# Residue replacements in a nanobody against a galactose-binding lectin

The target is a galactose-binding lectin from Tenebrioninae.

Target sequence: MNSCPPSCCCHPHYRRIEKCTVIAQIYQKCVPQPRNRVVIVNPQTCMVLDASQYQVKLQTYTGCPTQLWWLECTQNGNFLIVNVANGKVLDIEGGAKSCARLITFEKHGRANQQWRIDSCDSTLVNPCTNLAMDVDKGVMYEGQGLIAYPKHGKINQKFCIQFN

Starting nanobody, with each chain numbered sequentially: QVQLVESGGGLVQAGGSLRLSCGASGTSYTILMAGWYRQASGKQRELVASILLSGNTHYADSVKGRFTISRDNAKNTVYLQMNSLKPEDTAVYYCKAALRSPSGGGAYWGQGTQVTVSS

Every structure and every effect on binding described here comes from computation, not from experiment.

## CDR contacts around target Tyr61, Pro43 and the C-terminus

Carrying leucine 32 to threonine, the binder forms a complex predicted to be far less stable than that of the template, the best design so far and initially the starting nanobody. In CDR1, Leu32 rests against target Tyr61 and Asn164, and its backbone hydrogen-bonds to target Gln162. The candidate has no reliable placement, perhaps because threonine is too short and polar to cover this surface.

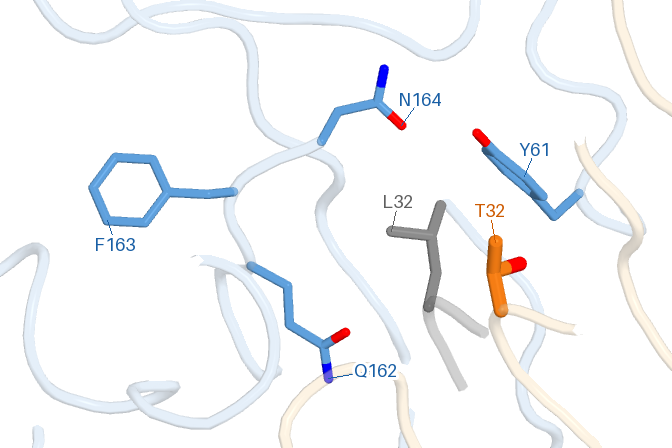
Leucine 32 to threonine, with the old side chain gray, the new one orange, and target Tyr61, Gln162, Phe163 and Asn164 blue. Only one of the repeated predictions is pictured each time, with dashes for its possible hydrogen bonds; the discussion ignores those that don't recur across predictions.

If the binder takes on serine 54 to glutamine, histidine 58 to tyrosine, arginine 100 to leucine and glycine 105 to glutamine, its engagement is expected to be severely impaired. Template His58 lies against target Pro43 and Gln44, while Arg100 hydrogen-bonds to the backbone of target Asn164, which a leucine side chain cannot do. No dependable complex emerges, and this candidate alone cannot apportion the loss.

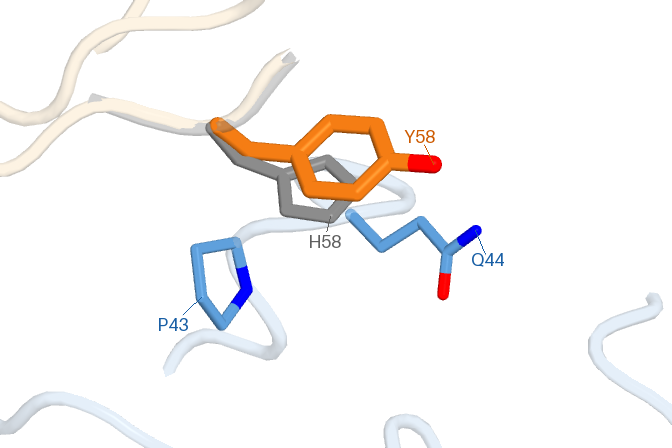
Histidine 58 to tyrosine, overlaid on the template pose beside target Pro43 and Gln44.

Together, glycine 55 to tyrosine, threonine 57 to glutamate and arginine 100 to histidine render the binder much less potent in predicted binding. Binder Gly55 and Thr57 have no persistent contacts, so the shorter reach of His100 toward target Asn164 is one possible cause. The new contacts are too uncertain to confirm it.

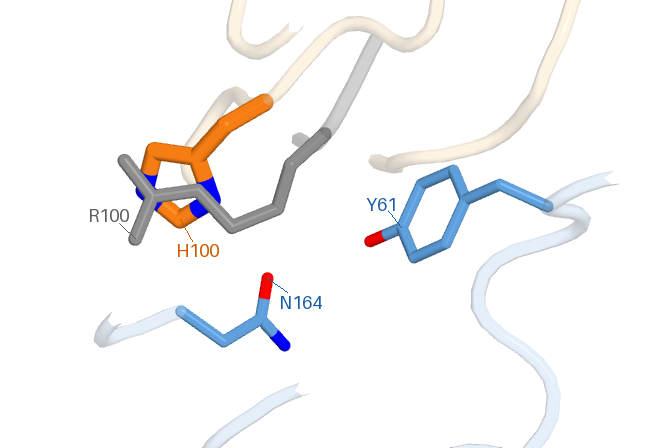
Arginine 100 to histidine, with target Tyr61 and Asn164.

Methionine 33 to asparagine, histidine 58 to phenylalanine and alanine 98 to methionine give a far worse predicted binder. Template Met33 covers a nonpolar patch of target Val41, Cys46, Val48 and Tyr61, and binder Ala98 meets the same tyrosine. Asparagine may be too polar there, or Met98 too bulky, but the candidate has no settled orientation from which to judge.

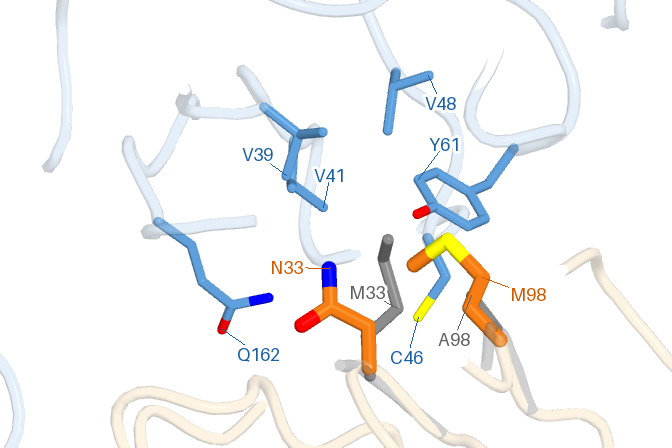
Methionine 33 to asparagine and alanine 98 to methionine, overlaid on the template pose near target Val41, Cys46, Val48 and Tyr61.

When leucine 32 to tryptophan, serine 54 to glutamine and alanine 98 to glycine are set against the template, the predicted binding advantage lies heavily with the template. Binder Leu32 and Ala98 both touch target Tyr61. Enlarging one while stripping the other of its methyl group could spoil the fit around that ring, although the resulting geometry is unresolved.

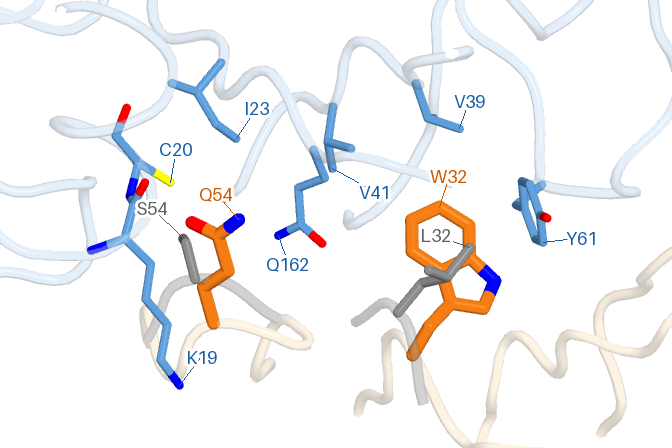
Leucine 32 to tryptophan and serine 54 to glutamine, with target Lys19, Tyr61 and Gln162.

In the next candidate, serine 50 to aspartate, lysine 96 to aspartate and glycine 106 to leucine sharply lower computed binding. Template Ser50 hydrogen-bonds to the backbone of target Pro43, whereas binder Lys96 and Gly106 only graze the target. Ionized aspartate cannot donate a hydrogen bond to a carbonyl, which may contribute to the lack of a credible docking arrangement.

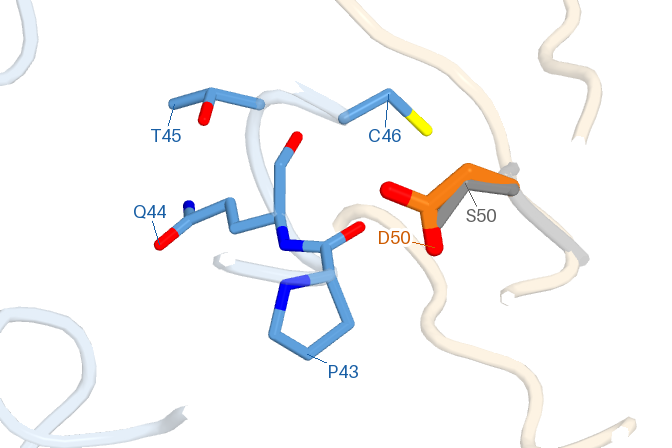
Serine 50 to aspartate, overlaid on the template pose beside target Pro43 through Cys46.

With alanine 34 to isoleucine, leucine 53 to glutamine and glycine 105 to leucine, the modelled complex appears much less stable than the template's. Binder Leu53 leans on target Gln162 and bonds to it through its backbone. Binder Ala34 skims target Cys46, and Gly105 skims target Tyr61 and Thr62. The candidate cannot be placed with confidence, possibly because these small positions lack room for branched side chains.

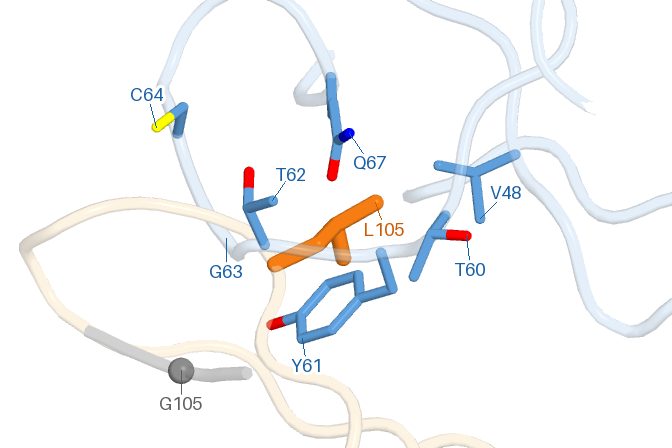
Glycine 105 to leucine, overlaid on the template pose near target Thr60, Tyr61 and Thr62.

If the binder acquires leucine 32 to tryptophan, glycine 55 to tyrosine, asparagine 56 to tyrosine and alanine 98 to isoleucine, its engagement is predicted to be greatly impaired. Every replacement adds bulk, including at Asn56, which lightly touches target Lys19 and Cys160. Crowding of target Tyr61 by binder positions 32 and 98 is plausible, but no trustworthy structure shows it.

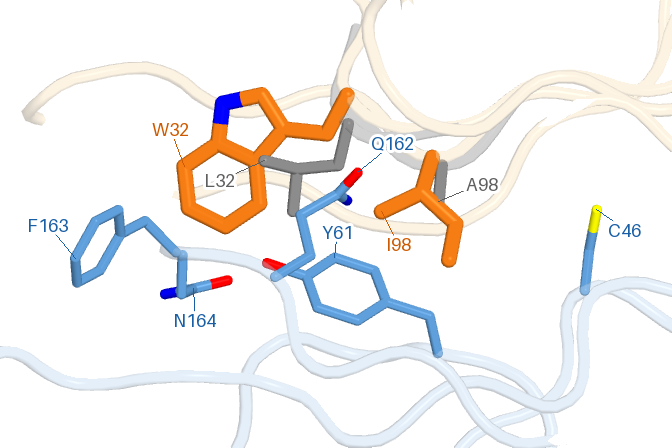
Leucine 32 to tryptophan and alanine 98 to isoleucine, overlaid on the template pose near target Cys46, Tyr61 and Asn164.

Methionine 33 to histidine, serine 54 to isoleucine and glycine 106 to phenylalanine leave the binder far less potent in modelled binding. Histidine brings polarity to the position facing target Val41 and Cys46, and phenylalanine adds a ring where Gly106 brushes target Tyr61 and Thr62. Either could explain why the binding mode becomes indeterminate.

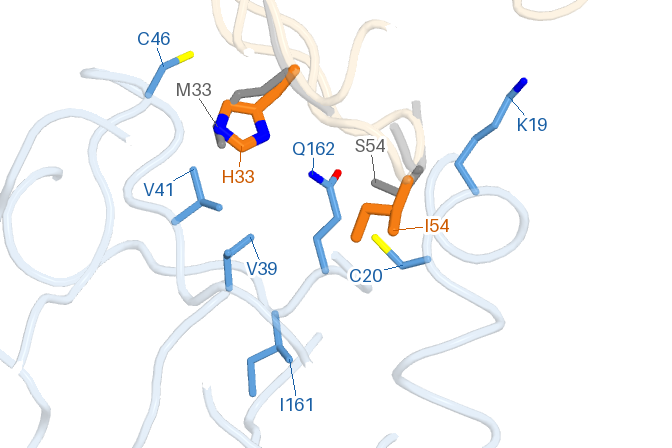
Methionine 33 to histidine and serine 54 to isoleucine, overlaid on the template pose near target Lys19, Val41, Cys46 and Gln162.

Leucine 32 to tyrosine, serine 50 to arginine and glycine 106 to aspartate yield a much worse binder in the prediction. Tyrosine may fit less well than leucine against target Tyr61 and Asn164, and arginine is far longer than the serine that bonds to target Pro43. Without a well-defined complex, the contributions remain inseparable.

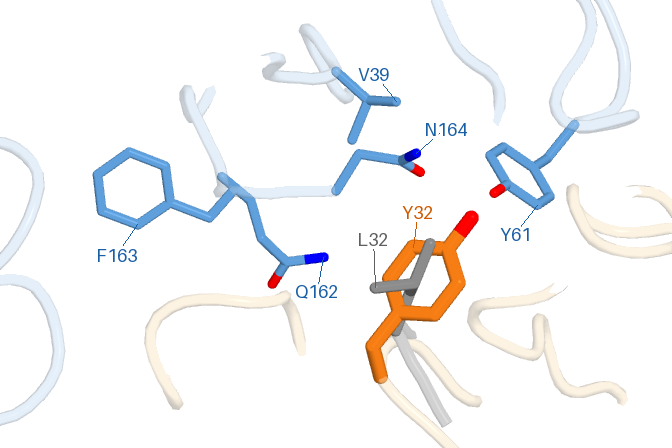
Leucine 32 to tyrosine, overlaid on the template pose near target Tyr61, Gln162 and Asn164.

## Light contacts in CDR2 and CDR3

Serine 54 to alanine, compared with the template, gives roughly a tie in predicted binding. Ser54 grazes target Lys19 and Gln162, and alanine retains the faint contact with Gln162. The hydroxyl therefore seems to contribute little, and the template stays unchanged.

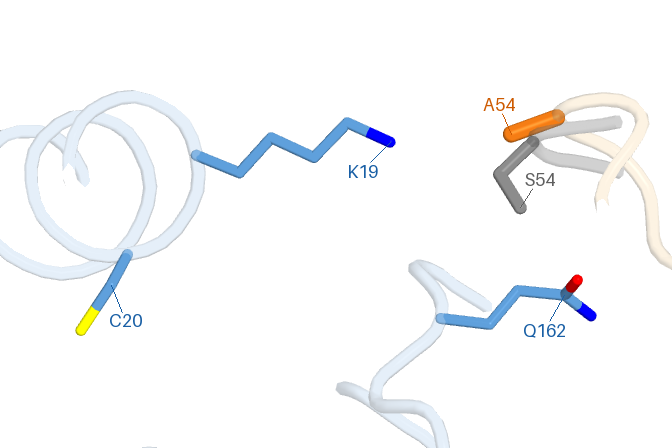
Serine 54 to alanine, with target Lys19, Cys20 and Gln162.

On its own, glycine 105 to glutamine steeply lowers predicted binding. Although Gly105 only skims target Tyr61 and Thr62, replacing it leaves no reliable pose, suggesting that CDR3 needs glycine's small size or backbone freedom here. This replacement could suffice to explain the loss in the earlier candidate that includes it.

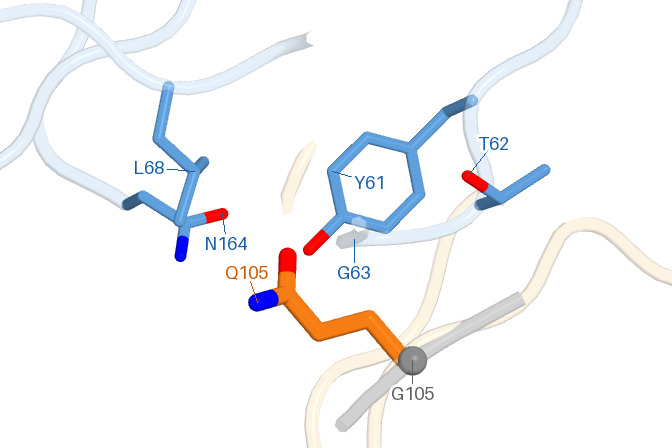
Glycine 105 to glutamine, overlaid on the template pose near target Tyr61, Thr62 and Gly63.

## The surface around target Cys46 and Cys160, and the CDR3 loop

Carrying methionine 33 to isoleucine, asparagine 56 to arginine and histidine 58 to phenylalanine, the modelled complex appears far more stable than the template's, and this candidate becomes the template. Ile33 keeps target Val41 and Cys46 but gives up Val48 and Tyr61. Arg56 exchanges asparagine's faint contacts for hydrogen bonds to target Ser122 and the backbone of target Ser119. Phe58 stays on target Pro43 and meets Cys160 in place of Gln44.

Elsewhere, binder Tyr37 and Lys96 gain hydrogen bonds to the backbones of target Gln44 and Thr45, respectively. Binder Gly105 pairs backbone to backbone with target Thr62, while Leu32 loses its bond to target Gln162. The binder appears to reseat as a whole, so no single replacement earns the credit. Phe58 also occurs in an earlier, much poorer candidate, which suggests that its companions matter.

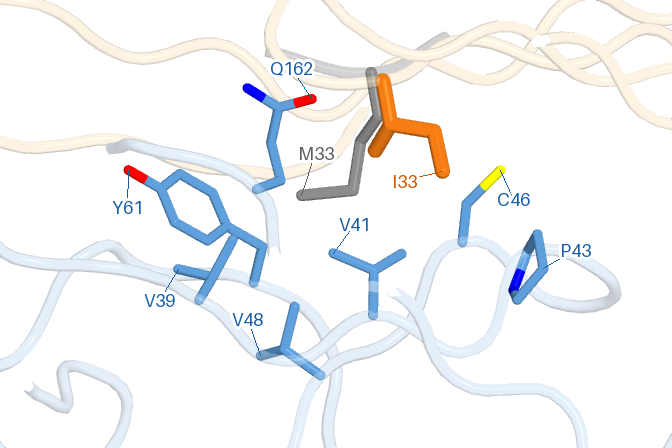
Methionine 33 to isoleucine, with target Val41, Cys46, Val48 and Tyr61.

If this template takes on leucine 99 to methionine, its engagement is expected to be roughly preserved. Both side chains make only glancing contact with target Tyr61, consistent with a mild exchange between nonpolar residues. The template keeps leucine.

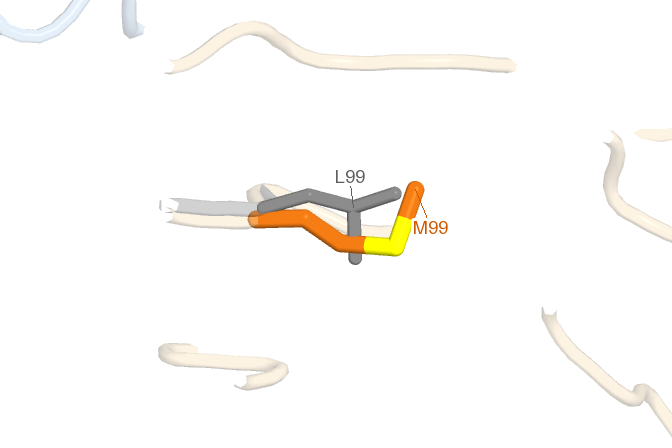
Leucine 99 to methionine, with no target residue near enough to draw.

Glycine 104 to serine renders the binder far less potent in computed binding. Gly104 merely brushes target Thr62, so its contacts do not explain why the candidate lacks a convincing placement. The loop may need a backbone conformation that glycine adopts more easily.

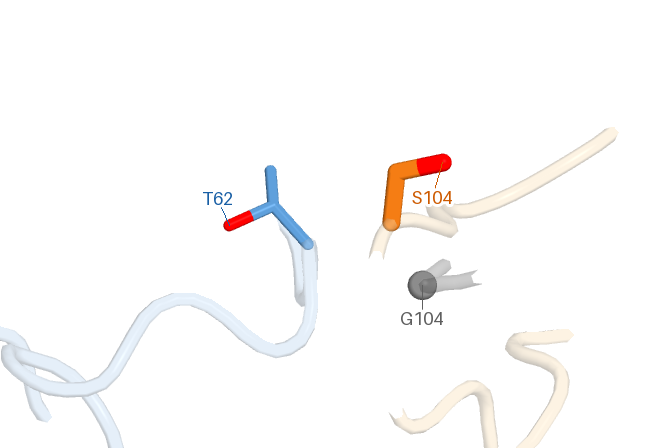
Glycine 104 to serine, with target Thr62.

## CDR2 and the target's C-terminal strand

Arginine 56 to isoleucine gives a better predicted binder, which becomes the template. The hydrogen bonds to target Ser119 and Ser122 disappear, and Ile56 only grazes target Cys160, but the backbone of binder Ser54 gains a hydrogen bond to target Gln162. The benefit may come from how CDR2 settles against this strand more than from isoleucine's own contact.

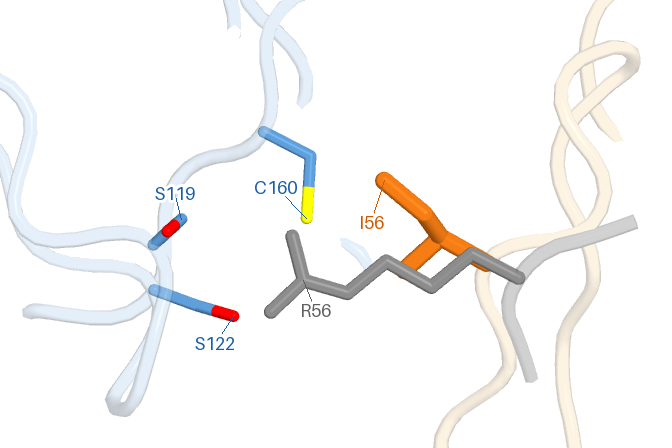
Arginine 56 to isoleucine, with target Ser119, Ser122 and Cys160.

Weighing serine 50 to tyrosine, leucine 52 to threonine, glycine 104 to histidine and glycine 105 to serine against the template gives the template a large predicted binding advantage. The replacements affect Ser50's bond to target Pro43, Leu52's packing against target Cys160 and Gln162, and both glycines beside target Thr62. No firm binding geometry results. The glycines are reasonable suspects, since each is sensitive when replaced alone.

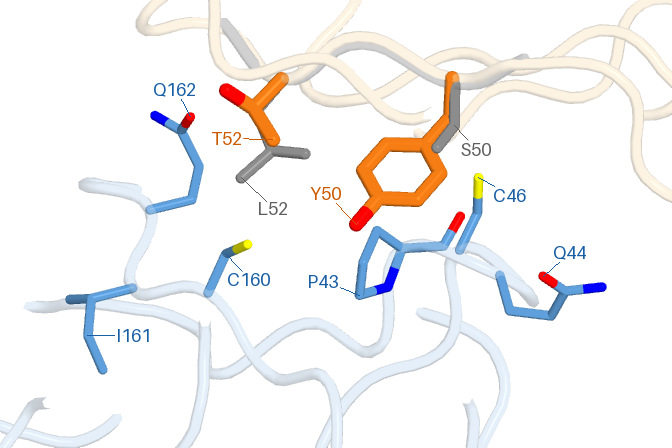
Serine 50 to tyrosine and leucine 52 to threonine, overlaid on the template pose near target Pro43, Gln44, Cys160 and Gln162.

In combination, isoleucine 33 to valine, serine 54 to aspartate, isoleucine 56 to arginine and leucine 99 to methionine raise predicted binding, and all are carried forward. Val33 still covers target Val41 and Cys46, Asp54 keeps the backbone bond to target Gln162, and Met99 still skims target Tyr61. Arg56 now lies along target Cys160 and hydrogen-bonds to the backbone of target Ile161, while binder Lys96 gains packing against target Cys46.

Arginine thus returns with different partners, which may explain how both its removal and its restoration accompany gains. Asp54 might also complement the charge of nearby target Lys19, but the source of the improvement is not isolated.

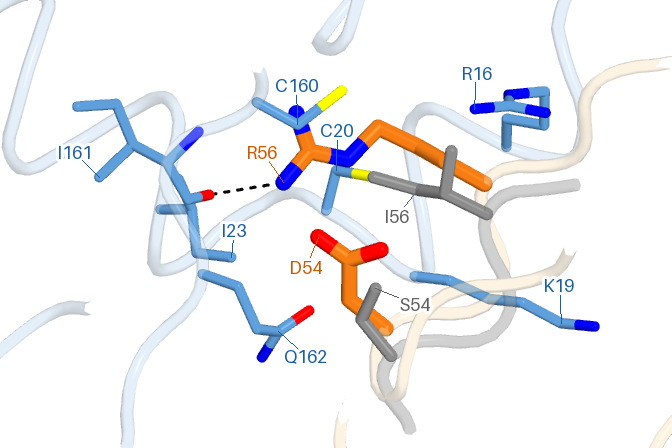
Isoleucine 56 to arginine and serine 54 to aspartate, with target Lys19, Cys160, Ile161 and Gln162.

## The whole interface

This last candidate is the best overall, with a confidently modelled interface and far better predicted binding than the starting nanobody. It carries methionine 33 to valine, serine 54 to aspartate, asparagine 56 to arginine, histidine 58 to phenylalanine and leucine 99 to methionine.

Final sequence: QVQLVESGGGLVQAGGSLRLSCGASGTSYTILVAGWYRQASGKQRELVASILLDGRTFYADSVKGRFTISRDNAKNTVYLQMNSLKPEDTAVYYCKAAMRSPSGGGAYWGQGTQVTVSS

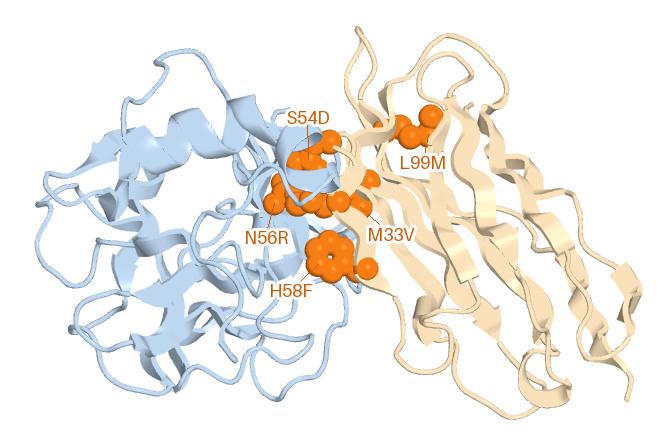
The final complex, with the target pale blue, the binder pale orange and side chains that differ from the start as orange spheres.

The predictions favor a binder that covers the target's nonpolar surfaces with suitably sized side chains. Binder Leu32 and Ala98 meet target Tyr61, and an aliphatic residue at 33 covers target Val41 and Cys46. Binder Leu52 and Phe58 adjoin target Cys160, with Phe58 also reaching Pro43.

They also favor hydrogen bonds to the target's backbone, from binder Tyr37, Ser50 and Lys96 along target Pro43 to Thr45, and from the main chain of binder Gly105 and Ala107 at target Thr62 and Tyr61. Binder positions 53 and 54 hold target Gln162 through their own backbones. Positions 54 and 99 tolerate modest changes, and the choice between arginine and isoleucine at 56 appears to depend on the surrounding sequence.

The clearest things to avoid are threonine at binder position 32 and replacement of Gly104 or Gly105, however slight a glycine's contacts look. Aromatic residues at 32, polar residues at 33, and bulky or charged residues at 50 also appear disfavored, although that evidence comes only from combined replacements.